The starting design is a 90-residue helical minibinder that lies against its target, the ATPase subunit of an ABC-type transporter, on a surface formed largely by loops. Every structure and outcome described here is a computer's prediction of the interface, and none is a laboratory measurement.

Target sequence: MSAPGAVEITAVEKLFSPTSGLGETTLSLEPGSFHSLVGPSGCGKSTLLNIVAGFTSPDTGDVLLDGRPVTAPTPEVGVVFQQYALFPWLSARANVEIALQRLVPGAGLRARRRRRDLALDYLDSVRMADHADSFPAQLSGGMQQRVALARALAAEPALLLMDEPFGALDATTRRHTQELLMRVWGKRRTTVLFVTHDVDEALLLSDTVHVMSPSPGAVVDSHTVHTPRPRDSTRPDSEQTRLRGMILRTIDHSIAQ

Starting design: MKLSDKEVKKKLKETMKKNKKVNDKYFKMDFKDIEGLKEDLKELREEFKVLAKSKSLSESDRIRMLLAMLRYPNYISKEDWEDFLDVLFN

This is the structural model for those sequences.
Amino acid sequence: MSAPGAVEITAVEKLFSPTSGLGETTLSLEPGSFHSLVGPSGCGKSTLLNIVAGFTSPDTGDVLLDGRPVTAPTPEVGVVFQQYALFPWLSARANVEIALQRLVPGAGLRARRRRRDLALDYLDSVRMADHADSFPAQLSGGMQQRVALARALAAEPALLLMDEPFGALDATTRRHTQELLMRVWGKRRTTVLFVTHDVDEALLLSDTVHVMSPSPGAVVDSHTVHTPRPRDSTRPDSEQTRLRGMILRTIDHSIAQ
Amino acid sequence: MKLSDKEVKKKLKETMKKNKKVNDKYFKMDFKDIEGLKEDLKELREEFKVLAKSKSLSESDRIRMLLAMLRYPNYISKEDWEDFLDVLFN
Repeated sequence: MSAPGAVEITAVEKLFSPTSGLGETTLSLEPGSFHSLVGPSGCGKSTLLNIVAGFTSPDTGDVLLDGRPVTAPTPEVGVVFQQYALFPWLSARANVEIALQRLVPGAGLRARRRRRDLALDYLDSVRMADHADSFPAQLSGGMQQRVALARALAAEPALLLMDEPFGALDATTRRHTQELLMRVWGKRRTTVLFVTHDVDEALLLSDTVHVMSPSPGAVVDSHTVHTPRPRDSTRPDSEQTRLRGMILRTIDHSIAQ
Repeated sequence: MKLSDKEVKKKLKETMKKNKKVNDKYFKMDFKDIEGLKEDLKELREEFKVLAKSKSLSESDRIRMLLAMLRYPNYISKEDWEDFLDVLFN
């Protein structure tokens, strides 16, 4: 029996101009695996995520999730983008409840109570249960990201897409939120595609790190990270040190060209 | 005039294609075109709302409509969001 979340990106390309967009990209994600994309600013990382999420169509190529084309947004794909705010007029719990419409449909009291109870469970998993009735304006950036993660997970997606989700957080908050992501992910092992400019973050979190060339970018290297989890960013092993150097050199070389 | 089940599904696909074109148009958005984005999102919401009143659309289709509008959620007012969610799920 195979777990859901197999992703096949086949010869996908999307150009907005001769120097903007995503070059031909082929990438396979195994069920339950954690993959990162790193590369120069503007290389097409967000374009790839938008295609995989079904927000836009590629010019050529296909995306399959569990053998089925992704041609529109779907609850099987959860999305955490840095610029996606929570609905500010809804509490943390209410933000998560919206995502639960898939699993617990209906307008009746029984369905609403079930969604409320499940939303609290998801908030508890990201350590936000005590803030379930708080509104986003009452929450720090790190707390808002935890609620956004809970909301994305509440649909029980086969694939979770993250675009610079921790980019606005200070170093201490980022480290704590990364640790929380790893604990939550470790329990369900959802397939993840994680975009970041931070090579250390990619090596900390991922089974595989993919390096992209400048725009229109394509994947030029892929590195498997065998370092066992949990990982400590303050004590990298020899593999992580070696991979960091290789990845940074590849990125620096691509920019110089 | 009442659209057949096949016609409703066809129009849903067409509106989803429109949504993707809107997403492409504003992906590299300039501050000067925020009003254009709001207007395009309103047109999409109105099309989805008409389709959502059809009995031939599943709950899954309605959820996909919600997800389609989440690419640019900050450019839709509280009142318009509440109206849209009410039509989709009530």

The binder's first helix runs along the target's Gly54 to Ser57 loop, where binder residues Lys20, Asn23 and Asp24 make hydrogen bonds. In the third helix, Ile63 and Leu67 rest on the target's Pro73 to Pro75 stretch, with Ile63 also reaching its Gln101 and Arg102. The loop that follows and the fourth helix cover an aromatic patch that includes the target's Phe87 and Trp89.

The first mutant combines Lys28Gln, in the first helix, with Ser60Asp, in the third. Neither original residue has a lasting contact with the target. The replacements are predicted to leave the design a stronger binder. Gln28 settles against the target's Phe16, while Asp60 finds no regular partner. The new packing may help, as may the shift toward negative charge near the target's Arg102, but the two cannot be separated. Both replacements are kept.

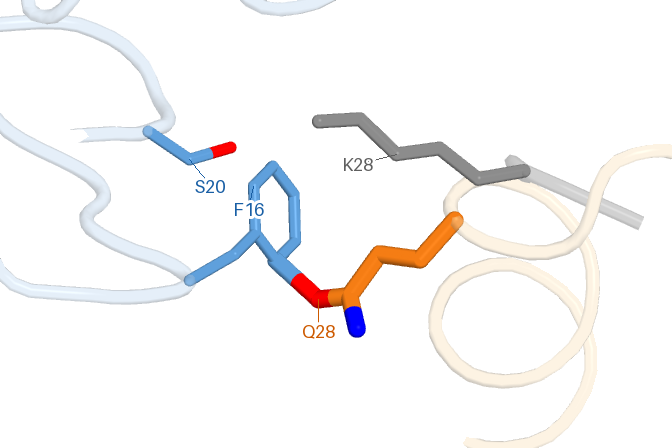
Lys28Gln beside the target's Phe16 and Ser20, with the old side chain in gray, the new one in orange and target residues in blue. Here and below, any dashes link polar atoms that lie close in one sampled model; the text goes by what most predictions agree on, which may be fewer bonds.

The next mutant carries Asp24Thr and Arg64Trp. Asp24 forms a salt bridge with the target's Lys14 and a hydrogen bond with its Thr56, whereas Arg64, in the third helix, only grazes the target's Pro73 and Pro75. This mutant is predicted to bind far more loosely than the best design so far. It cannot be placed reliably on the target, so its contacts are unknown. Threonine lacks the charge for the salt bridge, and tryptophan may crowd the prolines; either could be responsible.

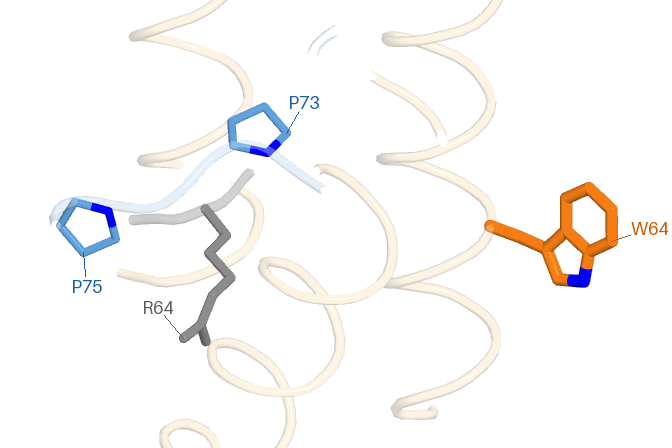
Arg64Trp near the target's Pro73 and Pro75, with the mutant laid onto the earlier design's pose.

Lys20Gln is then paired with Arg71Pro. Lys20 lies on the target's Phe55 and Thr56 and hydrogen-bonds to its Ser57 and the backbone of its Thr71. Arg71, in the loop after the third helix, bonds to the target's Asn50 and leans on its Phe55. The computed effect on affinity is beneficial. Gln20 now bonds to the target backbone at both Gly54 and Thr71, which suits an amide able to donate and accept hydrogen bonds. Pro71 gives up the bond to Asn50 but sits against the target's Phe55 and Phe81. Elsewhere, the binder's Asp60 gains a salt bridge with the target's Arg102, Leu66 reaches the target's Ile98, and Phe27 moves from the target's Phe16 to its Asn50. This mutant becomes the best design so far.

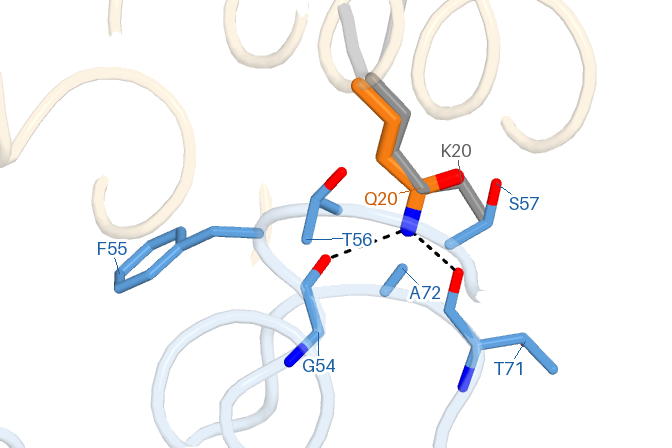
Lys20Gln with the target's Gly54 to Ser57 loop, Thr71 and Ala72.

Another mutant joins Leu67Gly to Phe89Tyr. Leu67 covers the target's Pro73, Thr74 and Pro75, and Phe89, in the fourth helix, rests on the target's Gln101. After these replacements, the binder is expected to bind much more loosely. Tyr89 preserves its contact, but Gly67 hardly reaches the target, and the binder's Leu70 and Pro71 both leave the target's Phe81. Glycine is the likelier cause, since it removes a nonpolar side chain from the interface and tends to destabilize helices.

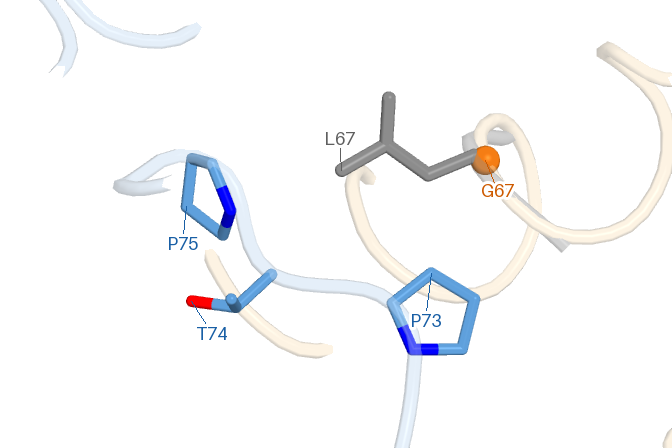
Leu67Gly opposite the target's Pro73, Thr74 and Pro75.

Arg64His, Asn74Val and Trp81Tyr are made together. Arg64 skims the target's Pro73 to Pro75 stretch, the loop residue Asn74 brushes the target's Leu86 and Pro88, and Trp81 lies on the target's Phe87 and Trp89. This mutant's affinity is estimated to be far lower than that of the best design so far. His64 remains marginal, Val74 gains packing on Pro88, and Tyr81 keeps the same partners. However, the binder's Met16 loses the target's Ala72, and Leu70 loses the target's Phe87. The smaller ring at position 81 may fill the aromatic patch less well, although the contacts do not single out a cause.

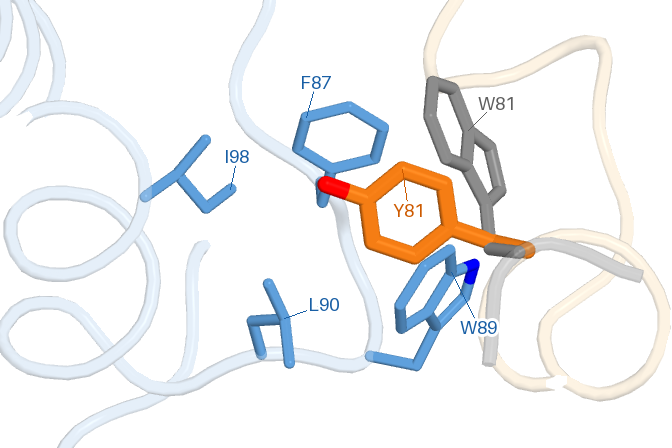
Trp81Tyr among the target's Phe87, Trp89, Leu90 and Ile98.

A further mutant makes Arg64Ser and Phe89Gln, replacing the arginine that skirts the target's Pro73 to Pro75 and the ring that rests on its Gln101. The predicted outcome for binding is essentially no change. Ser64 hydrogen-bonds to the backbone of the target's Pro73, while Gln89 retains only a faint contact with Gln101. Either a small gain offsets a small loss or neither position matters greatly. The pair is not carried forward.

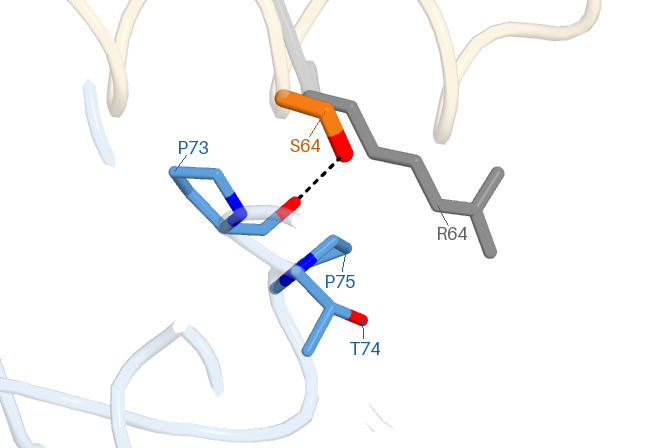
Arg64Ser next to the target's Pro73, Thr74 and Pro75.

Gln20Lys is next combined with Leu67Gly. Gln20 bridges the target backbone at Gly54 and Thr71, and Leu67 covers the target's Pro73 to Pro75. In the prediction, the pair leaves the design a much weaker binder. Lys20 bonds to the target's Ser57 and Thr71 but no longer to Gly54, and Gly67 again makes almost no contact. The binder's Met16 and Leu70 slip off the target's Ala72 and Phe81, respectively. A similar fall with a different companion replacement strengthens the inference that Leu67 matters.

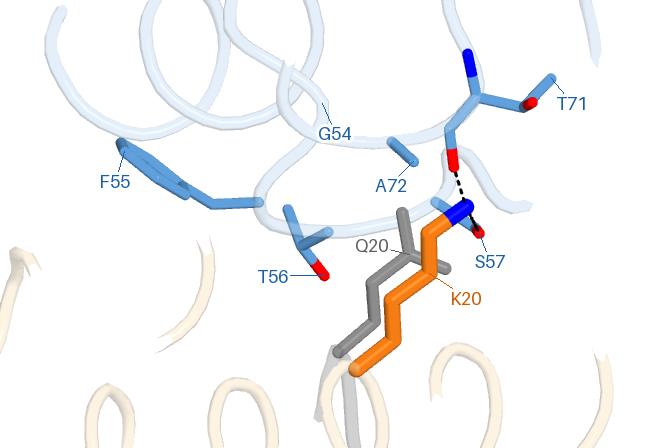
Gln20Lys with the target's Gly54 to Ser57 loop, Thr71 and Ala72.

The following mutant has Glu39Lys and Pro71Arg. Glu39, in the second helix, has no regular target partner, while Pro71 touches the target's Phe55 and Phe81. The mutant is modelled to bind about as tightly as the best design so far, which is retained. Lys39 stays clear of the target. Arg71 lies on both rings and recovers its bond to the target's Asn50, although the binder's Leu66 and Leu70 lose the target's Ile98 and Phe81. Arginine and proline thus seem comparable here, which suggests that the earlier gain owed more to Gln20 than to Pro71.

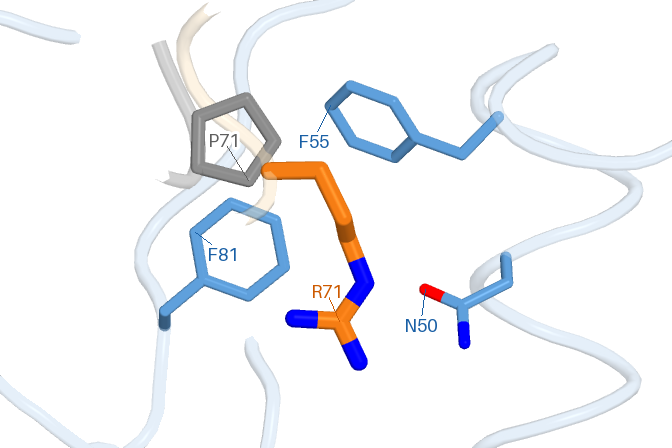
Pro71Arg near the target's Asn50, Phe55 and Phe81.

Gln20Phe and Leu66Trp replace the glutamine bonded to the target's Gly54 and Thr71 and the third-helix leucine touching its Ile98. The expected effect on affinity is strongly detrimental. No dependable binding arrangement emerges, so any explanation is tentative. A phenylalanine side chain cannot make the glutamine's hydrogen bonds, and either large ring could prevent its helix from seating.

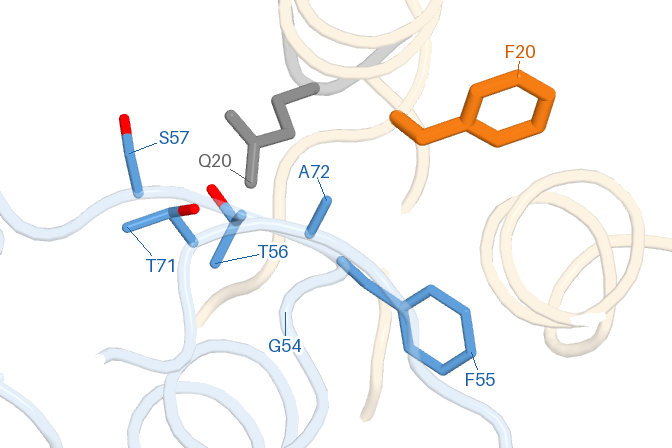
Gln20Phe by the target's Gly54 to Ser57 loop, Thr71 and Ala72, with the mutant laid onto the earlier design's pose.

Gln20Ser is tested with Pro73Glu. Gln20 spans the target's Gly54 and Thr71, and the binder's Pro73, a loop residue, now sits on the target's Ala85 and Phe87. After these replacements, the binder likely binds more loosely, according to the prediction. Ser20 bonds only to the backbone of the target's Ser57, and Glu73 keeps Phe87 but loses Ala85. The binder's Asn23 also loses its bond to the backbone of the target's Phe55. Serine is probably too short to span the gap, and a charged glutamate may suit the nonpolar patch poorly.

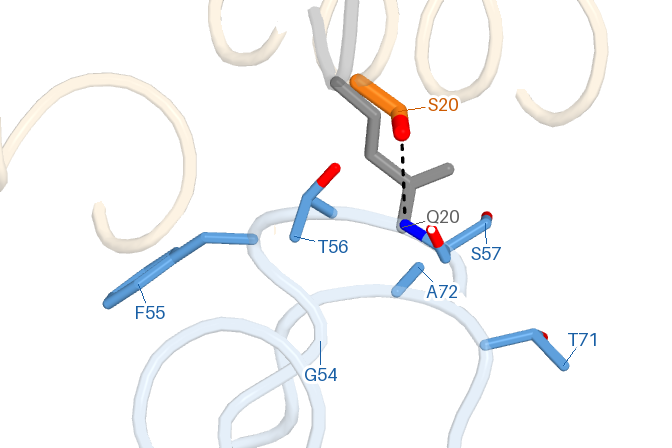
Gln20Ser with the target's Gly54 to Ser57 loop, Thr71 and Ala72.

Asn23Arg, Pro71Phe and Phe89Leu form the next mutant. Asn23 bonds to the backbone of the target's Phe55, Pro71 touches that residue and the target's Phe81, and Phe89 meets the target's Gln101. The estimated affinity is much lower than that of the best design so far. Arg23 trades the backbone bond for one to the target's Asn50 and lies on Phe55, and Leu89 keeps Gln101. Phe71 holds Phe81 but loses Phe55, while the neighboring Leu70 loses Phe81. A broad, rigid ring at position 71 may displace its neighbor, though Arg23 could also contribute.

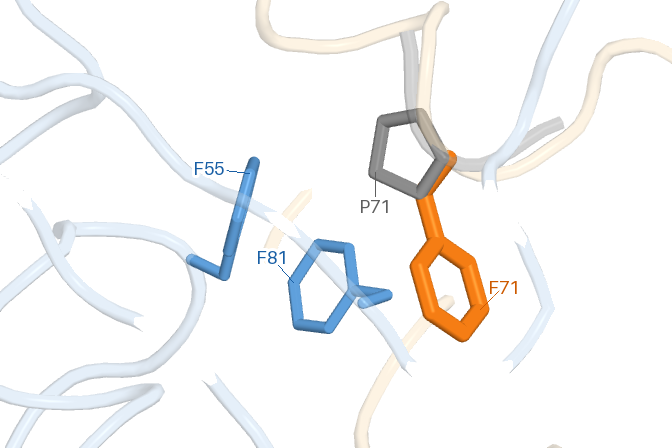
Pro71Phe beside the target's Phe55 and Phe81.

Gln20His and Phe89Gly alter the glutamine that links the target's Gly54 and Thr71 and the ring on its Gln101. The computed outcome for binding is a decline. His20 bonds to the target's Gly54 and Ser57 and still lies on its Phe55 and Thr56, but it misses Thr71. Gly89 loses touch with the target altogether. Either loss could explain the result.

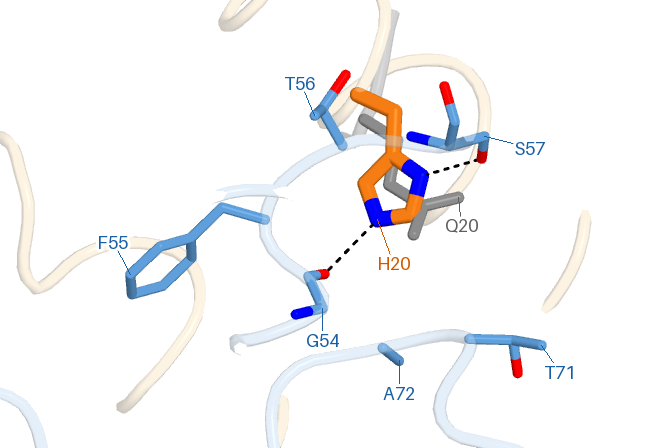
Gln20His with the target's Gly54 to Ser57 loop, Thr71 and Ala72.

Another mutant brings together Asn23Phe, Pro73Val and Glu82Ile. Asn23 bonds to the backbone of the target's Phe55, the binder's Pro73 rests on the target's Ala85 and Phe87, and Glu82, in the fourth helix, has no lasting contact. These replacements are predicted to leave the design a stronger binder. Phe23 spreads over the target's Asn50, Phe55 and Thr56, Val73 keeps the proline's partners, and Ile82 just reaches the target's Trp89. The binder's Phe27 returns to the target's Phe16, while Leu66 and Leu67 give up the target's Ile98 and Pro73, respectively. The added nonpolar surface plausibly outweighs these losses and the missing hydrogen bond, but no replacement can be credited alone. All three are kept.

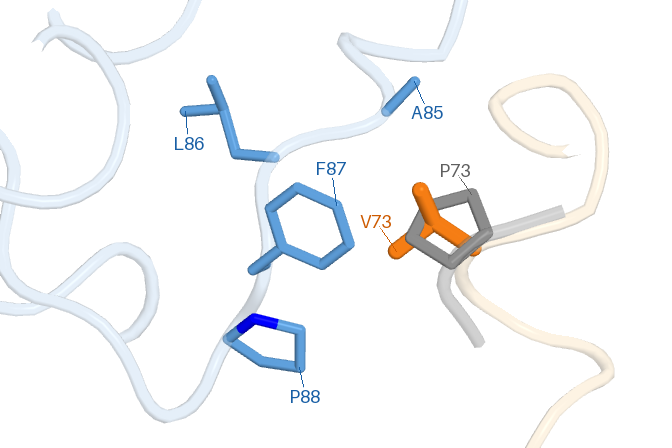
Pro73Val against the target's Ala85, Leu86, Phe87 and Pro88.

Met16Ile is then paired with Met69Leu. Met16, in the first helix, touches the target's Ala72, while Met69, in the third, has no regular target partner. The mutant is expected to bind much like the best design so far. Ile16 keeps Ala72, Leu69 stays out of the interface, and the binder's Arg64 gains packing and a backbone hydrogen bond at the target's Pro73. These conservative nonpolar exchanges appear to be tolerated without benefit, and they are not adopted.

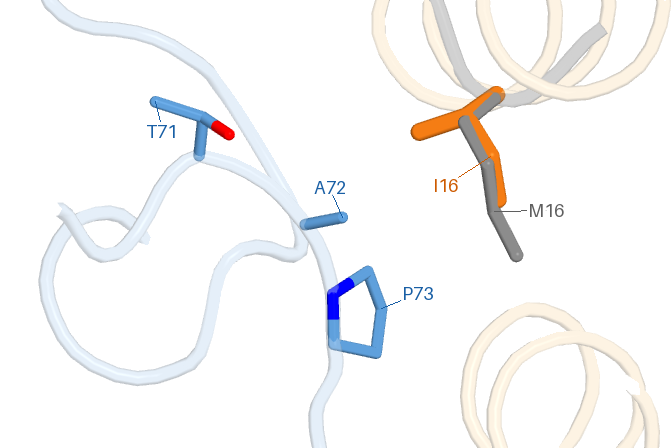
Met16Ile near the target's Thr71, Ala72 and Pro73.

The best design overall therefore carries Lys20Gln, Asn23Phe, Lys28Gln, Ser60Asp, Arg71Pro, Pro73Val and Glu82Ile. It is predicted to bind far better than the starting design, and its interface is modelled with confidence.

Final design: MKLSDKEVKKKLKETMKKNQKVFDKYFQMDFKDIEGLKEDLKELREEFKVLAKSKSLSEDDRIRMLLAMLPYVNYISKEDWIDFLDVLFN

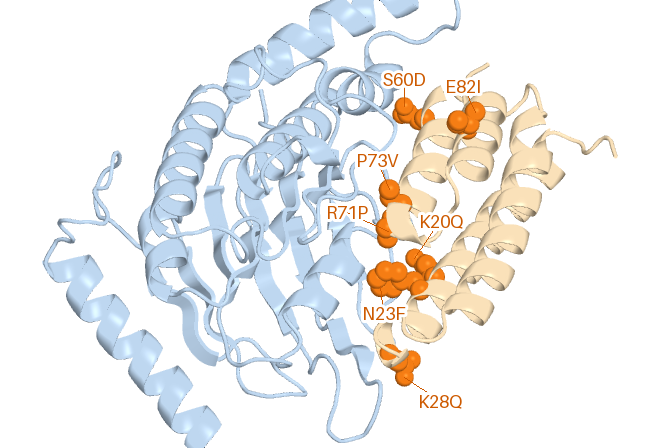
The final complex, with the target in pale blue, the binder in pale orange and the side chains that differ from the start as orange spheres.

Against this target, the predictions favor broad nonpolar packing anchored by well-placed polar groups. In the binder's first helix, they favor glutamine at position 20 to bridge the target backbone at Gly54 and Thr71, and aspartate at 24 to pair with the target's Lys14. The best design also sets Phe23 over the target's Phe55, and Phe27 and Gln28 against its Phe16. In the third helix, the preferred arrangement has Asp60 facing the target's Arg102, with Ile63 and Leu67 covering the target's Pro75. The binder's Leu70, Val73 and Trp81 then gather on the target's Phe87, and either proline or arginine serves at position 71.

The predictions argue most consistently against glycine at binder position 67 and against giving up Gln20. They also caution against tryptophan at 64 or 66, phenylalanine at 71, glutamate at 73, tyrosine at 81 and the loss of the charge at 24, although each of these appears only alongside other replacements and its individual cost remains uncertain.